Biochemist: The target is an HPt domain-containing protein from Cellvibrionaceae, possibly just one domain of it, and the binder is a 70-residue minibinder.
Target: MTEAVIDTAVLNEMFGDDQALTRAILDQFRRSAAPYMVELVSAMGGRSADGVGALAHKLKSSSRTIGATPLGDLCECLEQAARQQDWEAMVRLQPEVEQMLQQVLQAVEQDSTS
Starting binder: SVDFRDLTKEEFVERLIRLKKKRGIYDEEEDPELGELLERLLARPDSTSNTEIVAEVIRELFDDDDFEIN

In silico complex, binder last:
């Protein structure tokens, strides 16, 4: 019930029941996500609200496309905090985004049958 | 569930629009890039392969020019 961080129904509705294509898309997310994490840490360390916002927007879009809705929602919160230059919120949200991204990446690696 | 390779261009775009509305994944006012992509897909000649159309969708959605379908 609460155990899935990825809802593959999104990909199935978009691209049908093509398991090879679904795997390729999830692998693309995995390849993109590690650079996004590095980018977030750099923007936070450099106090670049614009950099945090740009990263959050990209990760939000990528996450929602693969059905990782909880991660997408956290990224939306981070994007809004960046637009408002709310550094207290951004600092609070950073570890939540990072932890949820790690959970999504683990689910992507484990989803090899469907 | 139908393999996207068997859909017409119009059926594929309709599926993307339906997914967008049903699941709230995209907001055209906040994410105009998807609207622009859908317009490009609809304008393409019917001879453009559905596989290339999908590759373009994925490249736009993930902001990654390197994606290819094998």
What is the site like?

Structural biologist: It is mostly helical, with hydrophobic target residues such as Met14, Phe15, Leu21 and Ile25 alongside polar ones such as Glu13, Gln28 and His57. Every structure and binding effect here is a prediction from modelled interfaces, not a measurement. Edited positions belong to the binder, their contact partners to the target, and the parent is the best design so far.

Biochemist: Take L16F, L19I, I58S and F62L. In the binder's first helix, Leu16 grazes Met14 and Leu19 meets Glu13 and Met14. In its third, Ile58 touches Ile25, while Phe62 lies against Ile25, Gln28, Phe29 and Ser62.

Structural biologist: The mutant ranks worse and cannot be placed reliably. Shrinking positions 58 and 62 may leave the target's Ile25 poorly covered, though the edits cannot be separated.

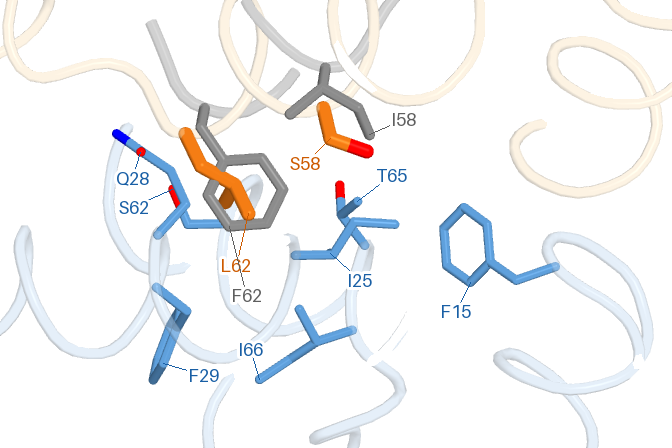
F62L and I58S near target Ile25, Gln28 and Phe29, with old side chains gray, new ones orange and target residues blue. In every panel, a dashed line is a polar contact in that particular model; the discussion ignores those that don't recur across predictions.

Biochemist: And R15Y, D64Y and I69V? Arg15 hydrogen-bonds to the Glu13 backbone, while in the binder's tail Asp64 hydrogen-bonds to Gln28 and Ile69 touches Leu21.

Structural biologist: Predicted binding is weaker, with an uncertain pose. Tyrosine might be too bulky to replace a small polar partner of Gln28.

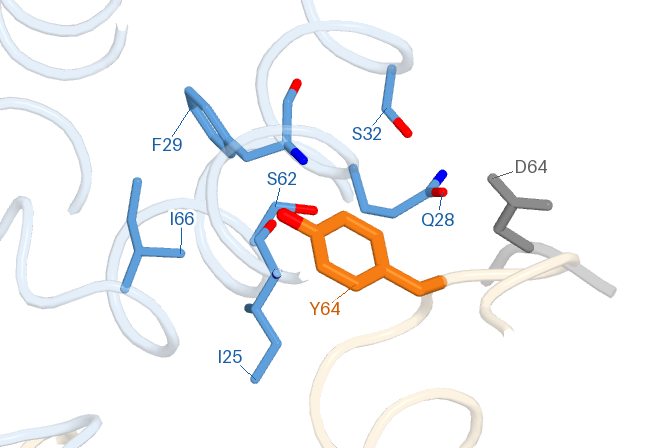
D64Y, overlaid on the parent's pose, near target Gln28 and Ser32.

Biochemist: What about F4L, K22N, Y26V and D64N? Loop residue Phe4 rests on Phe15 and Leu21, Lys22 forms a salt bridge with Glu13, Tyr26 has no stable partner, and Asp64 bonds to Gln28.

Structural biologist: They are predicted to be harmful, and no dependable pose emerges. Losing an aromatic ring and a charge pair could both matter.

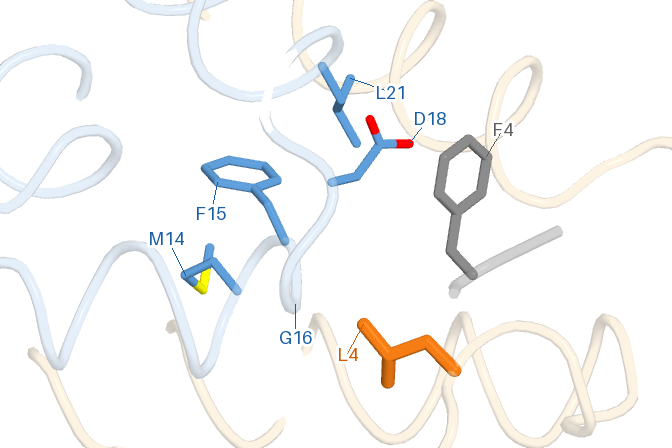
F4L near target Phe15 and Leu21.

Biochemist: Consider F12L, R23V and F67Q. In the first helix, Phe12 touches Phe15, and Arg23 lies against Val10 while pairing with Glu13. Phe67, in the tail, covers Ala24 and Gln28.

Structural biologist: Predicted affinity is lower, and the placement is unresolved. Smaller or more polar replacements plausibly bury less hydrophobic surface, and valine cannot pair with glutamate.

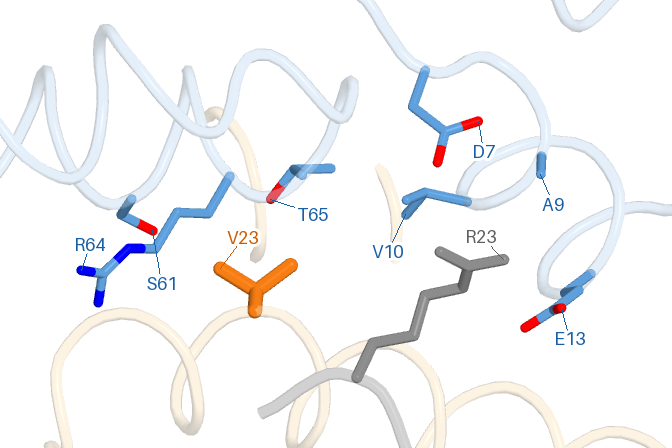
R23V, overlaid on the parent's pose, near target Val10 and Glu13.

Biochemist: How do L16F, D31T and F67W fare? Leu16 skims Met14, loop residue Asp31 hydrogen-bonds to His57, and Phe67 meets Ala24 and Gln28.

Structural biologist: They are predicted to be tolerated, without a gain, so the parent stays. Phe16 settles against Met14, and Trp67 keeps the old partners. Thr31 still touches His57, while the binder's Glu33 takes over the hydrogen bond, perhaps compensating.

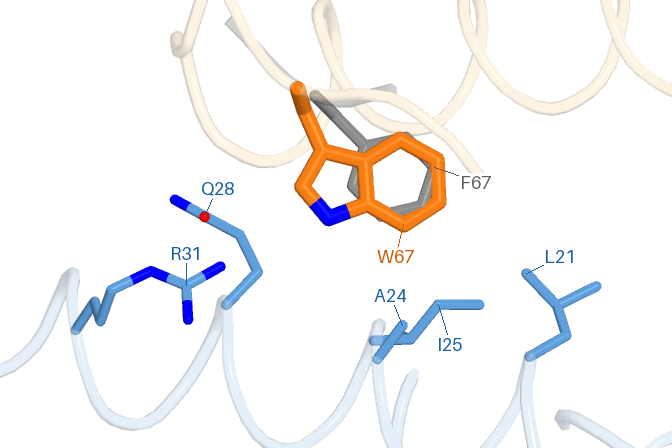
F67W near target Ala24 and Gln28.

Biochemist: What of S1G with I58A? Terminal Ser1 only brushes Asn12, and Ile58 sits against Ile25.

Structural biologist: This pair ranks worse, without a trustworthy pose. Since Ser1 contributes little contact, I suspect alanine leaves a hydrophobic gap at 58.

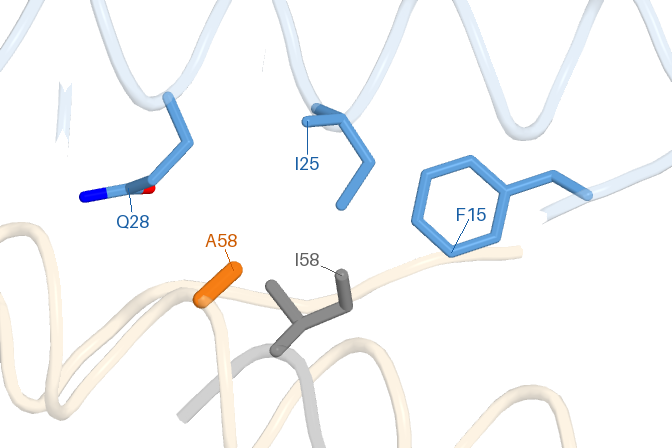
I58A near target Phe15 and Ile25.

Biochemist: Then R15K, L19S, K22T and F62H? The old residues at 15, 19 and 22 all engage Glu13, Leu19 also meets Met14, and Phe62 covers the patch around Ile25 and Phe29.

Structural biologist: The set is predicted to be damaging, and its position on the target is unclear. Serine and histidine bring polarity to greasy surfaces, while threonine gives up a salt bridge; any of these could contribute.

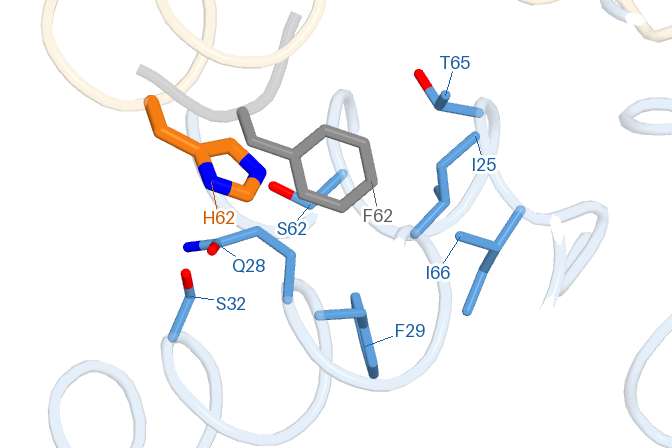
F62H, overlaid on the parent's pose, near target Ile25, Gln28 and Phe29.

Biochemist: And D63G alone? Asp63, just after the third helix, makes only glancing contact with Lys58.

Structural biologist: It is predicted to be harmless but no improvement, and is not kept. Glycine has no lasting partner, suggesting that the contact matters little in this parent.

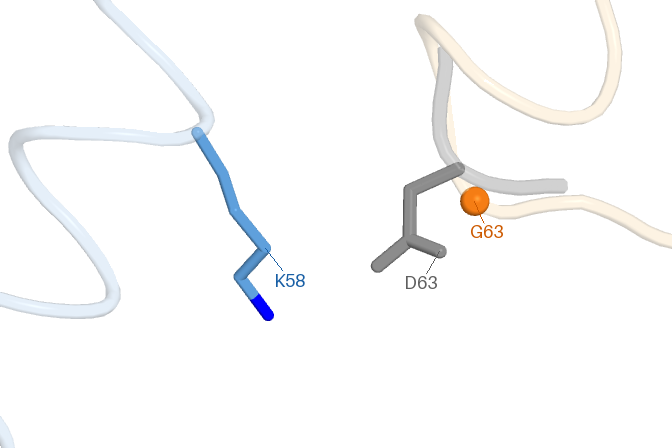
D63G near target Lys58.

Biochemist: What happens with F4S, E30R, F62W and D64T? Phe4 covers Phe15 and Leu21, Phe62 the Ile25 patch, and Asp64 bonds to Gln28. Loop residue Glu30 pairs with Lys60 and Arg83 but lies near the like-charged Glu79.

Structural biologist: Weaker binding is predicted, with no settled pose. Arginine would face positive target residues, serine removes hydrophobic cover, and tryptophan may crowd its patch.

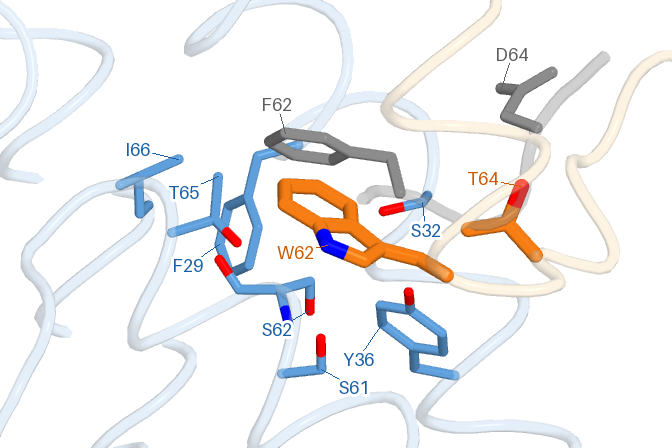
F62W and D64T near target Phe29, Ser32 and Ser62.

Biochemist: Take R23K and V54S. Arg23 meets Val10 and Glu13, and Val54, in the third helix, contacts Phe15 and Leu21.

Structural biologist: The mutant ranks worse, and its pose is doubtful. Lysine preserves the charge, so a hydroxyl against hydrophobic target residues is the likelier problem.

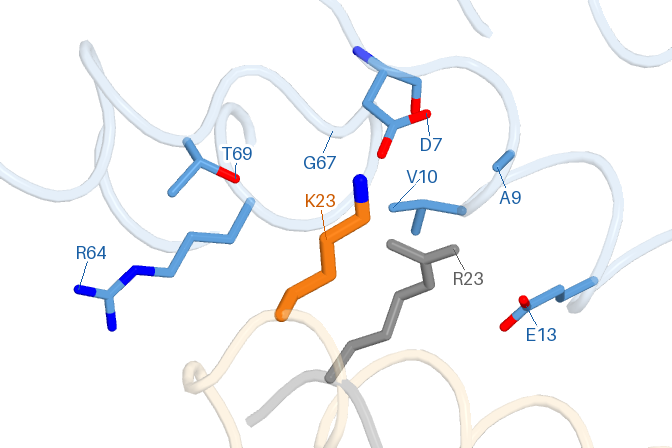
R23K, overlaid on the parent's pose, near target Val10 and Glu13.

Biochemist: How about R5M and L16I? Arg5, in the opening loop, forms a salt bridge with Asp18, and Leu16 grazes Met14.

Structural biologist: Predicted affinity drops, and the binder cannot be positioned with confidence. Methionine cannot make that bridge, and beta-branched isoleucine may suit the helix less well.

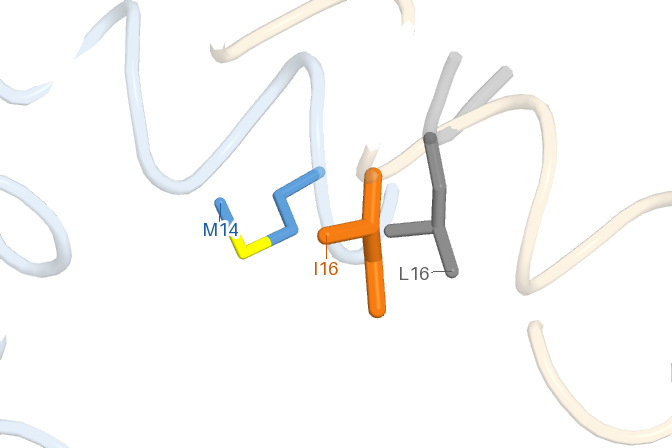
L16I near target Met14.

Biochemist: And V2F with R15L? Val2, near the terminus, brushes Gly16, while Arg15 bonds to the Glu13 backbone.

Structural biologist: These are predicted to be advantageous, and the mutant becomes the parent. Phe2 lies against Phe15 and Gly16, whereas Leu15 only skims Glu13 and Met14. Extra hydrophobic cover may outweigh the lost hydrogen bond, but neither edit is tested alone.

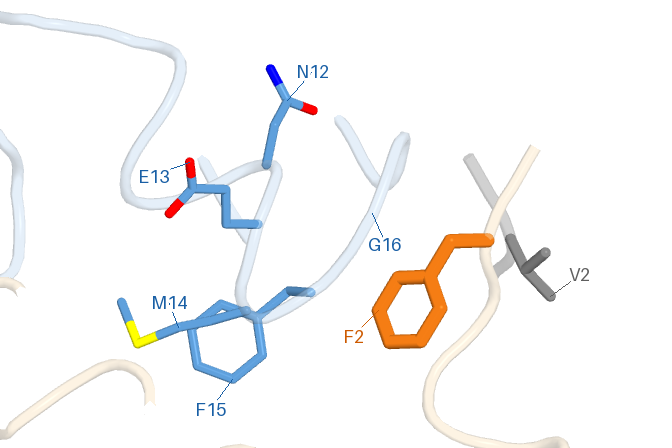
V2F near target Phe15 and Gly16.

Biochemist: What of V54L, F62H, D64N and F67I? Val54 touches Phe15 and Leu21, Phe62 the Ile25 patch, Asp64 Gln28, and Phe67 now Ala24, Ile25 and Gln28.

Structural biologist: Predicted binding is far weaker than the new parent's, with no reliable pose. Replacing both phenylalanines around the target's Ile25 may undo much of the hydrophobic fit.

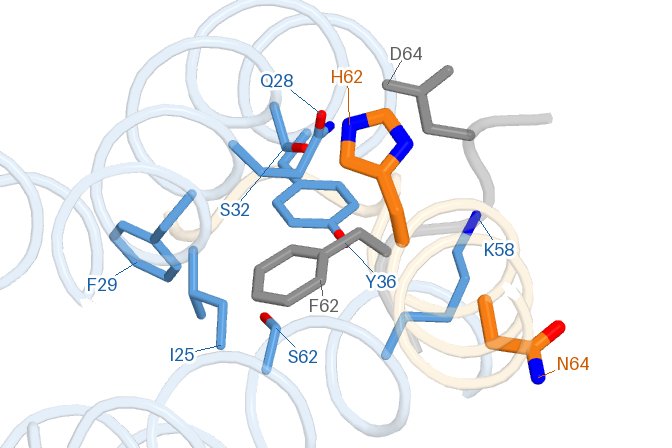
F62H and D64N, overlaid on the parent's pose, near target Ile25, Gln28 and Phe29.

Biochemist: Consider I25T, D31E and I69Q. The binder's own Ile25, in a loop, contacts Ser61, Arg64 and Thr65, with a backbone hydrogen bond to Ser61. Asp31 bonds to His57, and Ile69 touches Leu21.

Structural biologist: That ranks far worse, and the arrangement is uncertain. Making both isoleucines polar plausibly costs hydrophobic contact, and longer glutamate might misalign with His57.

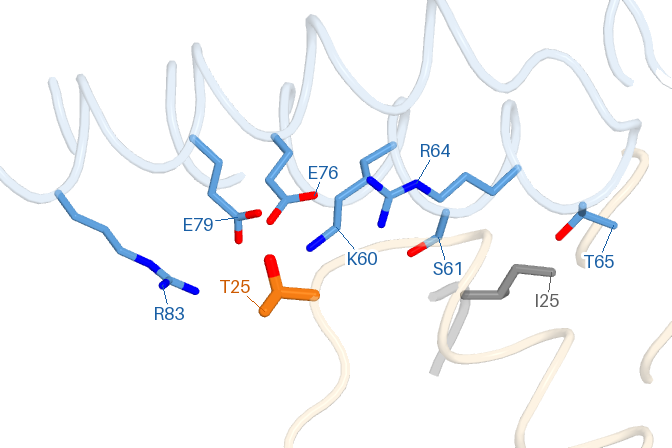
I25T, overlaid on the parent's pose, near target Ser61, Arg64 and Thr65.

Biochemist: And L38F? Leu38, in the second helix, has no consistent contact with the target.

Structural biologist: It is predicted to be helpful and is carried forward. Phe38 has no partner either, and the binder's Glu30 loses its bridge to Lys60, so the contacts don't explain the gain. An effect on the binder's own fold is possible.

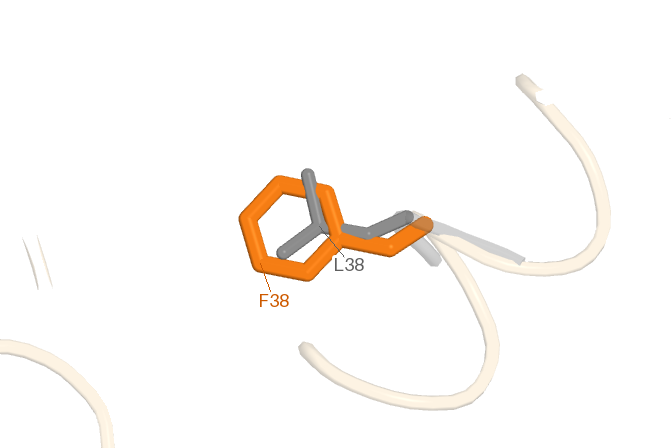
L38F, with no target residue close enough to draw.

Biochemist: What about K20M, R44A and D64N? Lys20, in the first helix, rests on Met14, loop residue Arg44 has no regular partner, and Asp64 touches and bonds to Gln28.

Structural biologist: Predicted affinity is higher, making this the parent. Asn64 keeps both interactions with Gln28, so that bond seems to need no charge, and D64N probably wasn't the trouble in earlier mutants. Met20 only grazes Met14, and the binder's Lys22 loses its bridge to Glu13, leaving the gain unexplained.

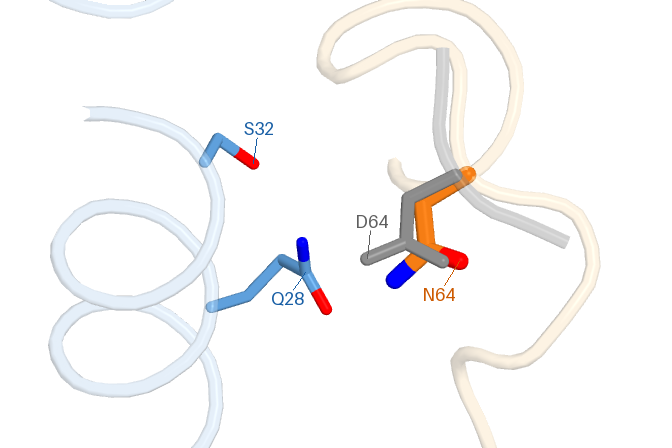
D64N near target Gln28 and Ser32.

Biochemist: Then R23Y, S49P, E68K and I69V? Arg23 touches Val10 and pairs with Glu13, Ile69 meets Leu21, and loop residues Ser49 and Glu68 have no stable partners.

Structural biologist: The mutant ranks better, and all its edits are kept. Tyr23 lies against Val10 and Glu13 and hydrogen-bonds to the latter. Val69 retains Leu21, while Pro49 and Lys68 stay uninvolved. The binder's Lys22 regains its bridge, Phe62 reaches Thr65, and Phe67 reaches Leu21. Tyrosine's ring and hydroxyl may suit that mixed surface, but the credit belongs to the set.

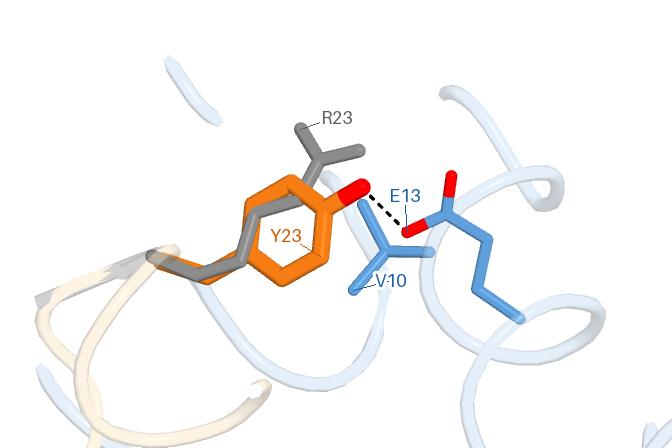
R23Y near target Val10 and Glu13.

Biochemist: How does F2Q do? Phe2 now covers Met14, Phe15 and Gly16.

Structural biologist: It ranks about level, so the parent stands. Gln2 holds no steady contact, and the binder's Phe62 loses Thr65. The ring at position 2 seems dispensable here, which cautions against crediting V2F for the earlier gain.

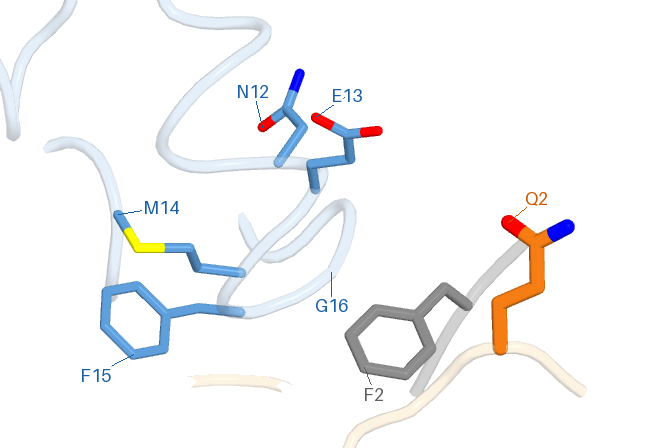
F2Q near target Met14, Phe15 and Gly16.

Biochemist: And R5K, L16F, Y23R and I25Q? Arg5 pairs with Asp18, Leu16 now touches Met14 and Phe15, and Tyr23 meets Val10 and Glu13. The binder's Ile25 contacts Arg64 and Thr65, its backbone bonding to Ser61.

Structural biologist: They are predicted to be severely damaging. Lys5 loses Asp18, Phe16 keeps its partners, and Arg23 touches Val10 and bridges to Glu13. Gln25 retains the Ser61 bond, meets Met14 and Arg64, and hydrogen-bonds to Thr65. Elsewhere, the binder's Phe12 leaves Phe15 and Phe67 leaves Leu21. The new polar bonds apparently fail to repay the lost contacts.

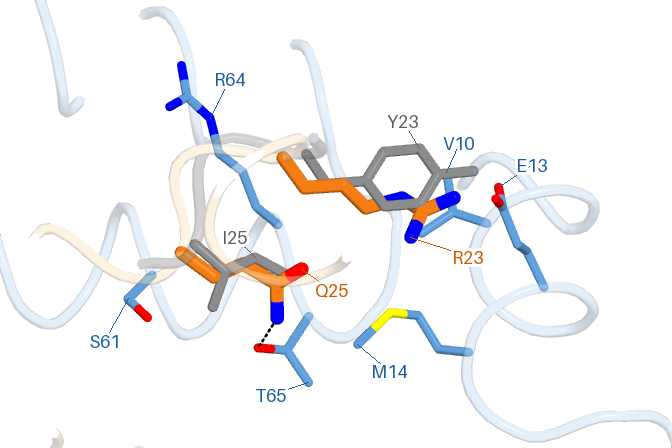
I25Q and Y23R near target Val10, Glu13, Ser61, Arg64 and Thr65.

Biochemist: Which design is best overall?

Structural biologist: The one carrying V2F, R15L, K20M, R23Y, L38F, R44A, S49P, D64N, E68K and I69V. Its predicted binding is far stronger than the starting design's, and its interface is modelled with confidence.
Final binder: SFDFRDLTKEEFVELLIRLMKKYGIYDEEEDPELGELFERLLAAPDSTPNTEIVAEVIRELFDNDDFKVN

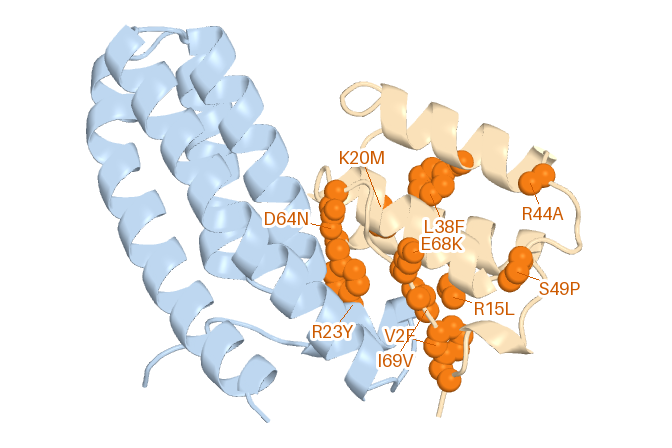
The whole final complex, target pale blue and binder pale orange, with side chains that differ from the start as orange spheres.

Biochemist: So what does this target want from a binder?

Structural biologist: The predictions favor broad hydrophobic cover. The binder's Phe4, Phe12, Leu16, Leu19, Val54 and Val69 gather over the target's Met14, Phe15 and Leu21. Ile58, Phe62 and a large aromatic at 67 surround the target's Ile25, while the binder's Ile25 meets Arg64 and Thr65.

Around that, they favor matched polar partners: the binder's Arg5 for Asp18, Lys22 and Tyr23 for Glu13, Glu30 for Arg83, a hydrogen-bonding group for His57, and Asn64 for Gln28. Binder positions 2 and 63 look forgiving.

They argue against shrinking the central hydrophobic side chains or making them polar, replacing Phe62 or Arg5, and reversing the charge at 30. Most of that evidence comes from combined edits, so the overall pattern is firmer than any single assignment.